Tuning a nanobody against a Pseudomonas DUF2442 protein

The target is a DUF2442 domain-containing protein from Pseudomonas viridiflava. The site is a patch of short strands and their adjoining loops, where acidic, polar and hydrophobic side chains sit close together. The binder is a 120-residue nanobody.

Target sequence: MDSITEQDIAKAEGRMNERLKTGPYAVEAHYDRRVSRIIIVLNSGVELAIPPGSVEGLSDVRPDQLDNIEVSPSGLGLHFPELDADLYVPALLEGVLGSHSWMARQLGTKGGA

Starting nanobody: EVQVVESGGGLVQPGGSLRLSCAASGFTFGDNDVSLGWYRQAPGNQHERVAIIHFYGSTKYPDSVKGRFTISRDNAKNTGYLQMNSLKSEDTAVYYCAAKDYLSGGTTYWGQGTQVTVSS

A model of the two together, with the target as the first chain:
């Protein structure tokens, strides 16, 4: 066995590549003041409209703090520069808007947040 | 295996400088889907982020280190850096790097830490 770790890496990369081929990712994101919603445009053309108040870490923010949303090169990450906050697009599509993703991340690290 | 490993800590006199390194394996900074941060924790305190560099290269620092600390990364070496200048005794802590890679499901990977001690 050349390495269980090498096989595990290849399987993980394969699953991620297939998700990018078949799964949605963001091509653009902005805050729309007319409807008070974060608008995320997916590669399919579908738009998500998410109230900031429903997202952990984005409640009680000023509209100007939601300006200039940065979309990562893969389209899987969103960064809010004024809030120093990040969102993971596939989690938003699964309805994970807070605390559950925290718990999952904490279980994956010994010294982490 | 995906991991980050810190190095470069040590003992330094007040006013001195150190450069910390954060070497990544199992993923790459070159895809630019990675944000990298440096955190520190002194005994009895909560951890504090002292620098972050985001996937488009923007950086942010708290006032306690602004102007003295500089985060950078070298994608060709798959390594991030924290240049710490004008060190003070209150900078004594264990320093951790943390990388968030959106292609790996948005997971944050933490190093084990490197001790920095600023003492005469």
């Amino acid at each position: 066995m050349d390495s269980i770790t090498e096989q595990d890496i290849a399987k993980a990369e394969g699953r991620m590549n297939e998700r990018l081929k078949t799964g949605p990712y963001a091509v653009e994101a902005h805050y729309d003041r007319r409807v008070s919603r974060i608008i995320i445009v997916l590669n399919s053309g579908v738009e998500l409209a998410i109230p900031p108040g429903s997202v952990e870490g984005l409640s009680d923010v000023r509209p100007d703090q939601l300006d200039n949303i940065e979309v990562s090169p893969s389209g899987l990450g969103l960064h809010f520069p004024e809030l120093d906050a990040d969102l993971y697009v596939p989690a938003l599509l699964e309805g994970v808007l807070g605390s559950h993703s925290w718990m999952a991340r904490q279980l994956g690290t010994k010294g982490g947040a | 295996e995906v991991q980050v490993v810190e190095s470069g800590g040590g003992l330094v006199q007040p006013g001195g400088s150190l450069r910390l390194s954060c070497a990544a394996s199992g993923f790459t900074f070159g895809d630019n889907d990675v944000s990298l941060g440096w955190y520190r924790q002194a005994p009895g305190n909560q951890h504090e982020r002292v620098a972050i560099i985001h996937f488009y290269g923007s950086t942010k620092y708290p006032d306690s280190v602004k102007g003295r600390f500089t985060i950078s990364r070298d994608n060709a070496k798959n390594t991030g850096y924290l240049q710490m200048n004008s060190l003070k005794s209150e900078d004594t802590a264990v320093y951790y790097c943390a990388a968030k890679d959106y292609l790996s499901g948005g997971t944050t990977y933490w190093g084990q830490g490197t001790q920095v001690t600023v003492s005469s």

Every structure and outcome here is computed, with no laboratory measurement behind it. Residues are numbered sequentially along each chain, not by an antibody scheme.

In the starting model, the nanobody's CDR1 reaches target Ser72 and Ser74, CDR2 lies against Glu70 through Pro73 and His79, and CDR3 covers Leu76, Gly77 and Asp86. Framework Arg49 forms a salt bridge with target Asp84. Each variant is made from, and compared with, the parent sequence, meaning the best design so far.

1. Is predicted binding tighter or looser after S35T/Y102F? Tighter. In CDR3, Phe102 gives up the tyrosine's hydrogen bond to target Asp86, but still packs against Leu76, Gly77 and Asp86 and adds Tyr88. In CDR1, Thr35 grazes target Asp86, where serine had no steady contact. The pose also shifts, bringing binder Asn32 onto target Pro73 and binder Leu103 onto Met16. Neither mutation can take sole credit, and both join the parent sequence.

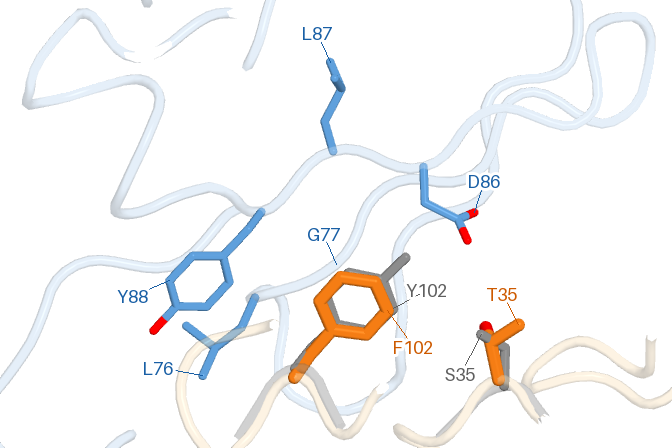
Y102F and S35T near target Leu76, Asp86 and Tyr88, with the old binder laid onto the new pose, old side chains in gray, new ones in orange and target residues in blue. The close-ups each come from a single predicted structure, whose polar contacts are dashed; some don't hold up in repeat predictions, and the text doesn't count them.

2. What is the modelled effect of F55L/F102P on binding? Unfavourable. In CDR2, Phe55 lies against target Glu70, Ser72 and His79, whereas leucine settles on Gly77, Leu78, His79 and Asp86. Pro102 keeps only target Tyr88 from the phenylalanine's patch. New contacts elsewhere, including a hydrogen bond from binder Thr35 to target Asp86, apparently cannot make up for removing both rings.

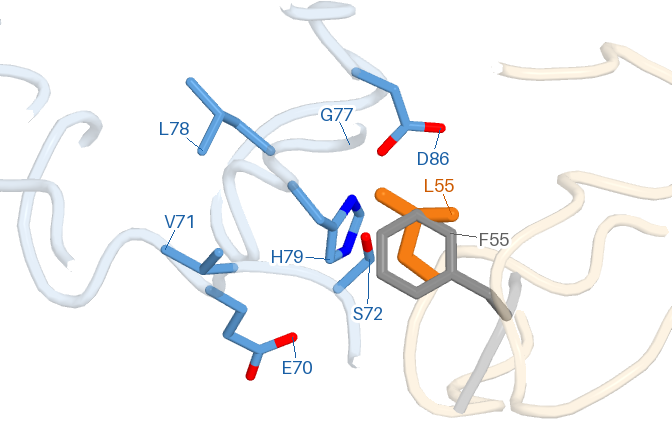
F55L among target Glu70, Ser72, Gly77, His79 and Asp86.

3. Does the I52Q variant retain less predicted affinity than the parent sequence? Yes, it retains less. Ile52 in CDR2 only brushes target Asp84, and glutamine does the same. A polar amide with no hydrogen-bond partner on the target may be a poor trade in this pose. Nearby, binder Phe55 gains contact with target Pro73 as binder Asn32 loses it.

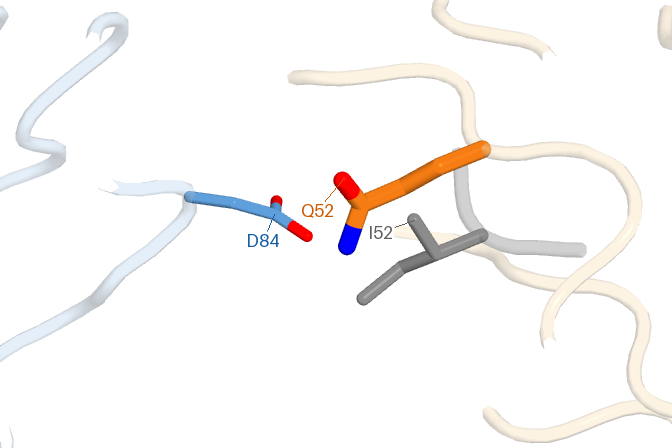
I52Q beside target Asp84.

4. Which way does computed affinity move with L103Y? Downward. Leu103 in CDR3 rests on target Met16, while the larger tyrosine reaches Leu20 and Ser74. The pose shifts, parting binder Asn32 from target Pro73, binder Phe102 from Tyr88, and the binder's Gly26 backbone from Arg15. Accommodating the ring may cost more than its new contacts return.

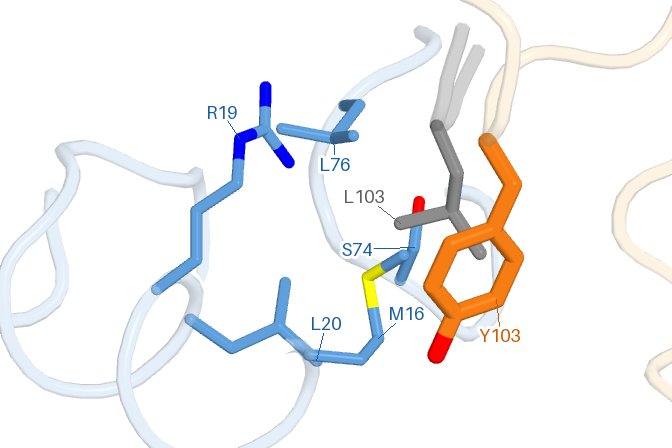
L103Y with target Met16, Leu20 and Ser74.

5. Should we expect tighter or looser binding after K100E? Looser, the model predicts. Lys100 in CDR3 sits just within reach of target Asp86. Glutamate replaces its positive charge with a negative one close to that carboxylate, so repulsion is the likely explanation. Even a lightly engaged side chain can matter through its charge.

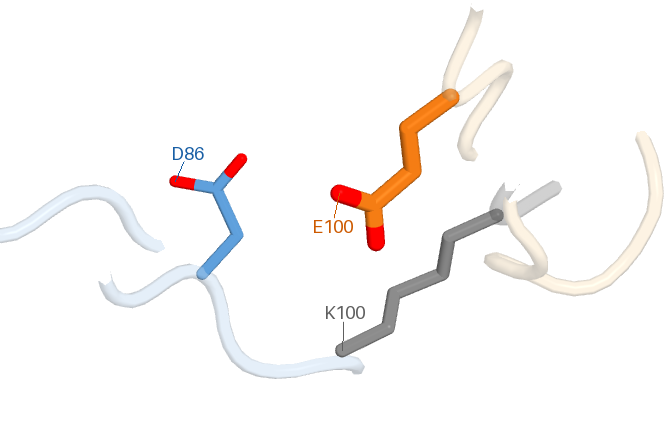
K100E next to target Asp86.

6. How does F102H affect predicted binding? Very unfavourably. Binder Phe102 spreads over target Leu76, Gly77, Asp86 and Tyr88, but with histidine the model cannot place the nanobody reliably. Because this mutation comes alone, it suggests that a smaller, more polar ring is a poor match for the patch.

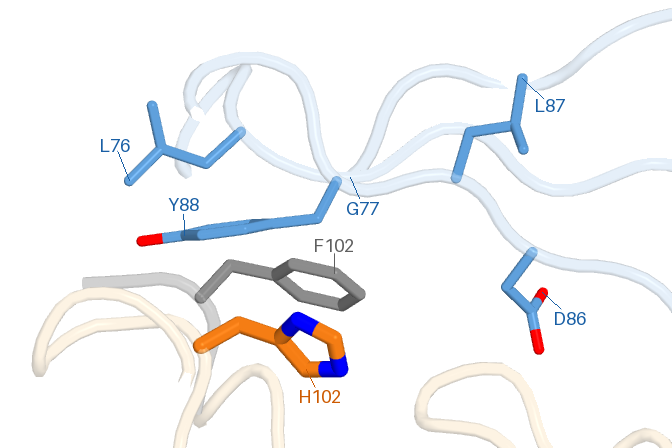
F102H with target Leu76, Gly77, Asp86 and Tyr88.

7. Is G26Y/D33K predicted to retain less affinity than the parent sequence? Yes, far less. In CDR1, the Gly26 backbone hydrogen-bonds to target Arg15, and Asp33 bonds to target Ser72 and to both the side chain and backbone of Ser74. Lysine's amine cannot accept those bonds, and tyrosine restricts a flexible backbone position. Either could be responsible, and there is no dependable pose to inspect.

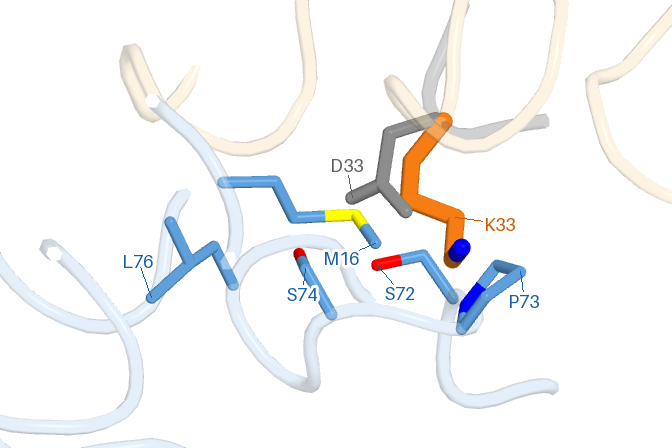
D33K laid onto the earlier design's pose, near target Ser72, Pro73 and Ser74.

8. Where does predicted affinity go with D33N/I52H? Sharply downward. Asparagine preserves the shape of binder Asp33 but removes its charge and turns an acceptor into a donor, which may weaken the bonds to target Ser72 and Ser74. Histidine adds a ring where binder Ile52 skims target Asp84. The pose becomes uncertain, and the two effects cannot be separated.

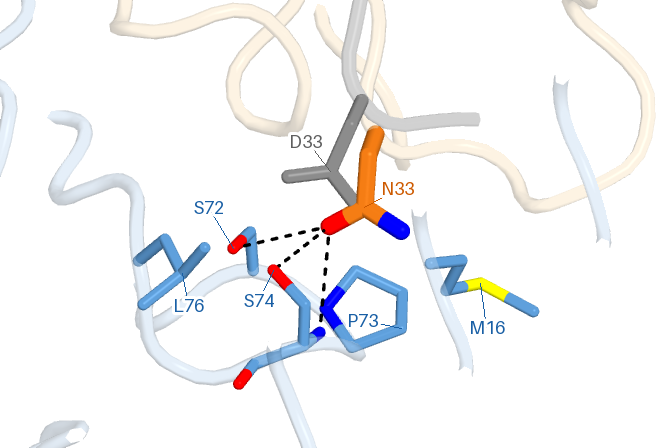
D33N beside target Ser72, Pro73 and Ser74.

9. Does F27L/L103A make modelled binding tighter or looser? Neither, really. In CDR1, Leu27 loses the phenylalanine's faint contact with target Ala12 and Arg15. In CDR3, Ala103 leaves target Met16 and just reaches Leu76. The pose shifts, and the binder's Gly26 and Phe102 lose the same contacts as with L103Y, so those losses alone probably do not explain that earlier decline. The parent sequence stays.

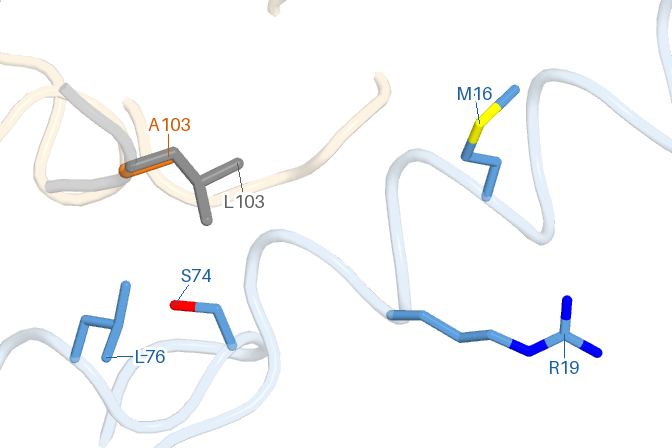
L103A with target Met16, Ser74 and Leu76.

10. What does D33H/G106R do to computed binding? Binding suffers. Histidine replaces the binder carboxylate that holds target Ser72 and Ser74, while arginine brings a long, charged side chain to a CDR3 glycine lying close to target Tyr88. Lost hydrogen bonds and crowding are both plausible, though the model offers no trustworthy pose to confirm either.

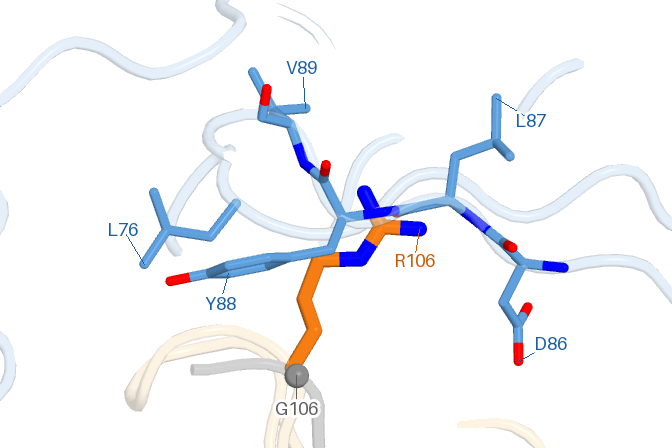
G106R laid onto the earlier design's pose, near target Leu76, Asp86 and Tyr88.

11. Does D31I/I52L hold less predicted affinity than the parent sequence? Yes, much less. Asp31 in CDR1 leans on target Met16, and binder Ile52 has only glancing contact with Asp84. An isoleucine beside methionine looks reasonable, as does exchanging isoleucine for leucine, yet no convincing pose emerges. The contacts do not explain this result.

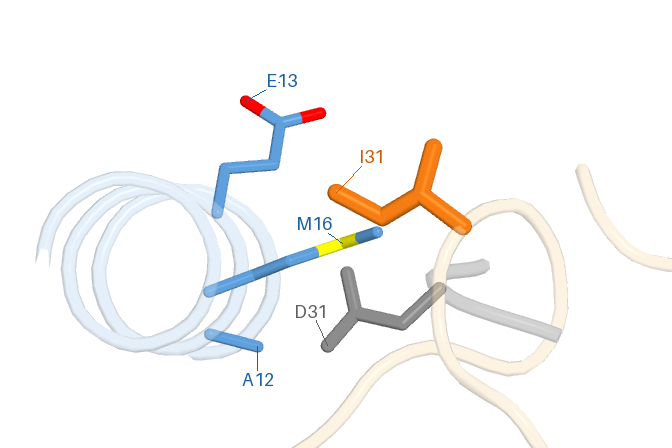
D31I near target Ala12, Glu13 and Met16.

12. In which direction does D33F/K60R move expected affinity? Steeply downward. Phenylalanine cannot reproduce the hydrogen bonds from binder Asp33 to target Ser72 and Ser74. Arginine keeps the charge of CDR2 Lys60, which bonds to the backbone of target Pro81. Chemistry makes D33F the likelier cause, but the mutations come together and the resulting pose is unreliable.

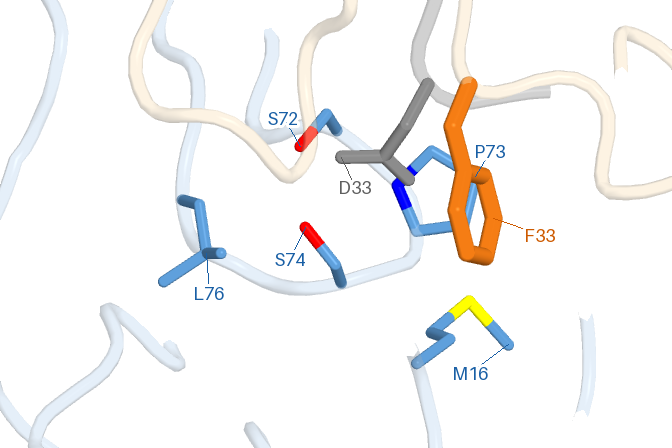
D33F laid onto the earlier design's pose, with target Ser72, Pro73 and Ser74.

13. Is computed binding tighter or looser with D33L/K60N? Far looser. Leucine is close to binder Asp33 in size, but its side chain offers the target serines no hydrogen bonds. Asparagine may be too short to reach the target Pro81 backbone as binder Lys60 does. With no settled pose, both explanations remain inferences.

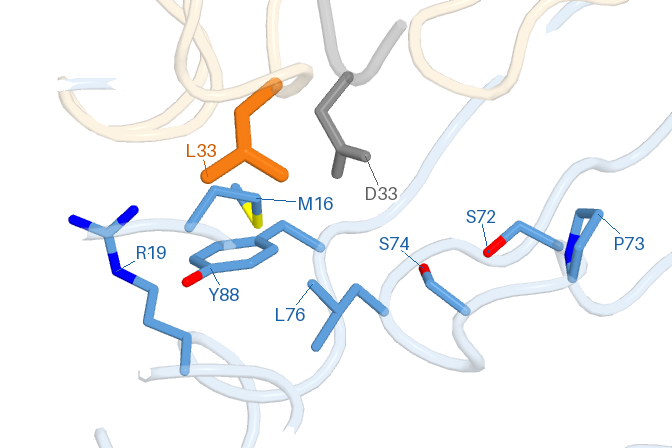
D33L among target Ser72, Pro73, Ser74 and Leu76.

14. What is the predicted effect of K60Y/G105T? Strongly unfavourable. Tyrosine removes the binder amine that bonds to the target Pro81 backbone. Threonine adds a branched side chain at Gly105 in CDR3, on the fringe of target Tyr88, and might crowd or stiffen the loop. The model cannot seat this variant with confidence, leaving the cause open.

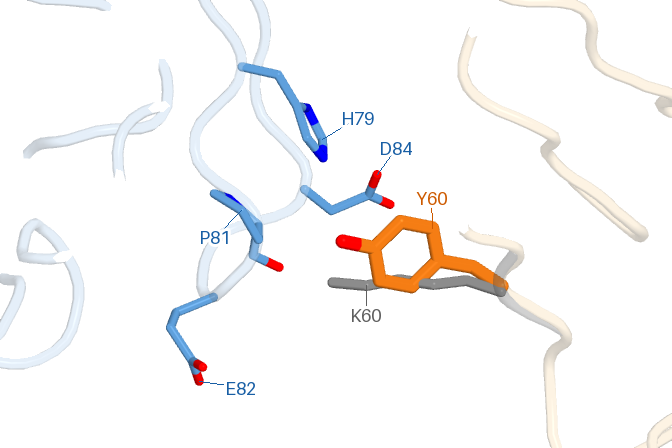
K60Y laid onto the earlier design's pose, near target His79, Pro81, Glu82 and Asp84.

15. Does H54G/Y56F retain less modelled affinity than the parent sequence? No, it holds more. In CDR2, Gly54 gives up the histidine's hydrogen bonds to target His79 and Asp84. Phe56 loses the tyrosine's bond to the target Val71 backbone but stays against Glu70 and Pro73. As the pose shifts, binder Thr35 packs against target His79 and bonds to Asp86, and binder Arg49 presses on Asp84, while the binder's Gly26 and Lys60 lose their hydrogen bonds. Trimming bulk may let the nanobody sit better on the strands. Both mutations are carried forward, with their separate contributions unknown.

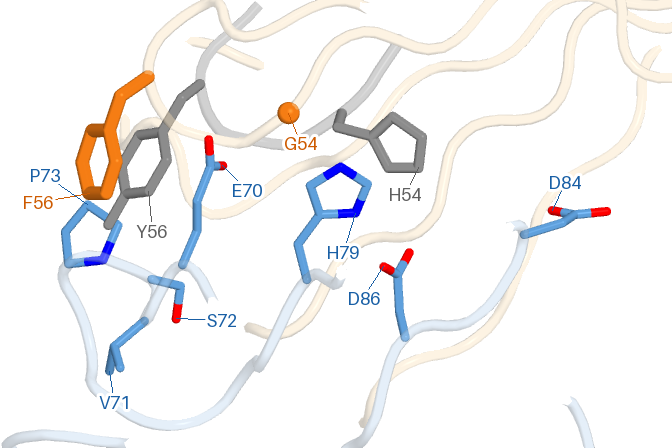
Y56F and H54G with target Glu70, Val71, Pro73, His79 and Asp84.

16. Which way does predicted affinity move with D33L/F55V? A long way down. Binder Phe55 now covers target Glu70, Val71, Ser72, Gly77, Leu78 and His79, a surface valine is probably too small to span. Leucine again removes the binder carboxylate facing target Ser72 and Ser74. Either loss could account for the lack of a credible pose.

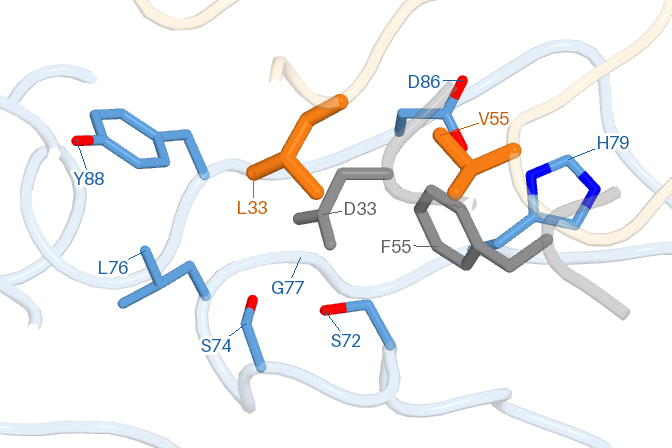
F55V and D33L with target Ser72, Ser74, Gly77 and His79.

17. Is binding expected to be tighter or looser after N32Q/F55N? Much looser, by prediction. Glutamine lengthens the CDR1 side chain resting on target Pro73, and asparagine puts a small polar group in place of binder Phe55's broad ring. Losing that packing seems the larger change, but the paired mutations and an uncertain pose prevent a firm assignment.

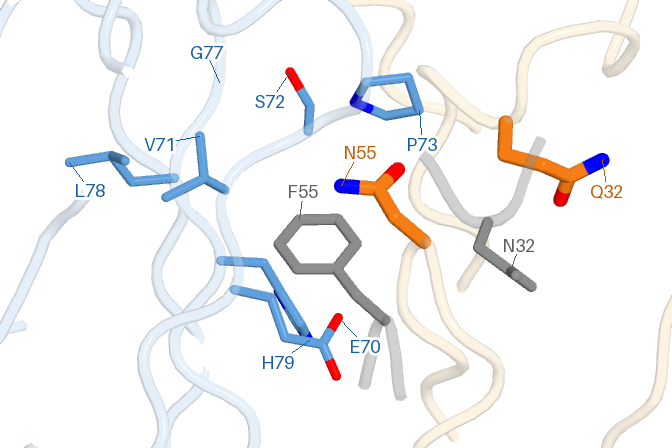
F55N and N32Q near target Glu70, Pro73, Leu78 and His79.

18. How does S58M affect modelled binding? It is essentially unaltered. Ser58 in CDR2 hydrogen-bonds to target Glu70. Methionine instead lies against target Pro81, which binder Lys60 now touches too. The added packing may roughly offset the lost bond, and the parent sequence keeps its serine.

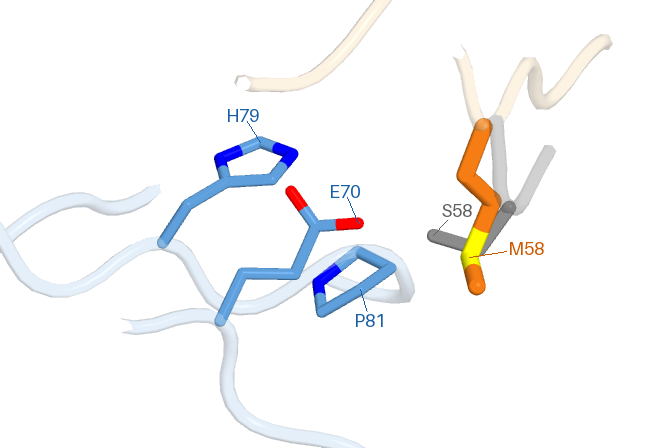
S58M with target Glu70, His79 and Pro81.

19. Does I52Q retain less predicted affinity than the current parent sequence? No, it holds more. Binder Ile52 packs against target His79 in this pose, while glutamine hydrogen-bonds to the backbone of target Pro81 and Leu83. Binder Thr35 also gains packing on target Asp86. The same mutation fares worse in variant 3, before H54G/Y56F, so that pair probably brings the amide within reach of partners it otherwise lacks. Gln52 is kept.

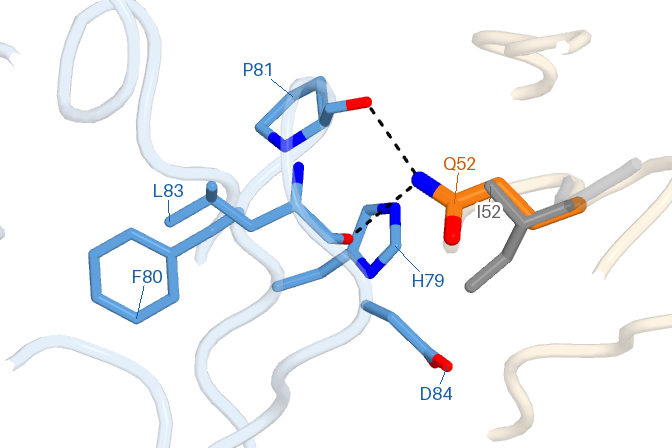
I52Q among target His79, Pro81, Leu83 and Asp84.

The best design overall is variant 19, carrying S35T/I52Q/H54G/Y56F/Y102F. Its predicted binding is far better than the starting nanobody's, and its interface is modelled with moderate confidence.

Final nanobody: EVQVVESGGGLVQPGGSLRLSCAASGFTFGDNDVTLGWYRQAPGNQHERVAQIGFFGSTKYPDSVKGRFTISRDNAKNTGYLQMNSLKSEDTAVYYCAAKDFLSGGTTYWGQGTQVTVSS

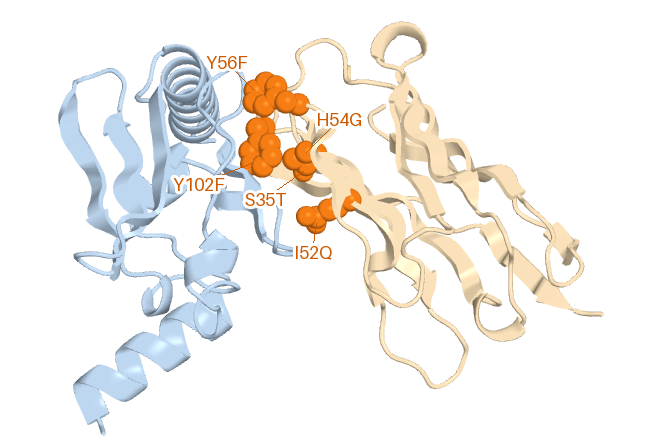
The whole final complex, with the target in pale blue, the binder in pale orange and side chains that differ from the start as orange spheres.

So what does this target want from a binder? The predictions favour hydrophobic aromatic rings at binder positions 55 and 102. Phe55 spans target Glu70 to Ser72 and Gly77 to His79, while Phe102 covers target Leu76, Gly77, Asp86 and Tyr88. They also favour keeping Asp33 as a short, charged acceptor for target Ser72 and Ser74. Every variant replacing it fares worse, although each carries a second mutation.

Around these, the favoured design meets the target's acids with hydrogen-bond donors and positive charges. Binder Tyr39 and Arg49 engage Asp84, binder Thr35 and Lys100 meet Asp86, and binder Lys60 pairs with Glu82. In CDR2, the predictions prefer a tiny Gly54 together with a nonpolar Phe56, and only in that setting do they reward Gln52 reaching the target backbone. Position 58 tolerates either serine or methionine.

The predictions argue against a negative charge at binder position 100, a bulky tyrosine at 103, and smaller or markedly polar replacements at 55 and 102. They also caution against judging a polar side chain apart from its neighbours, since its value appears to depend on whether the pose gives it a partner.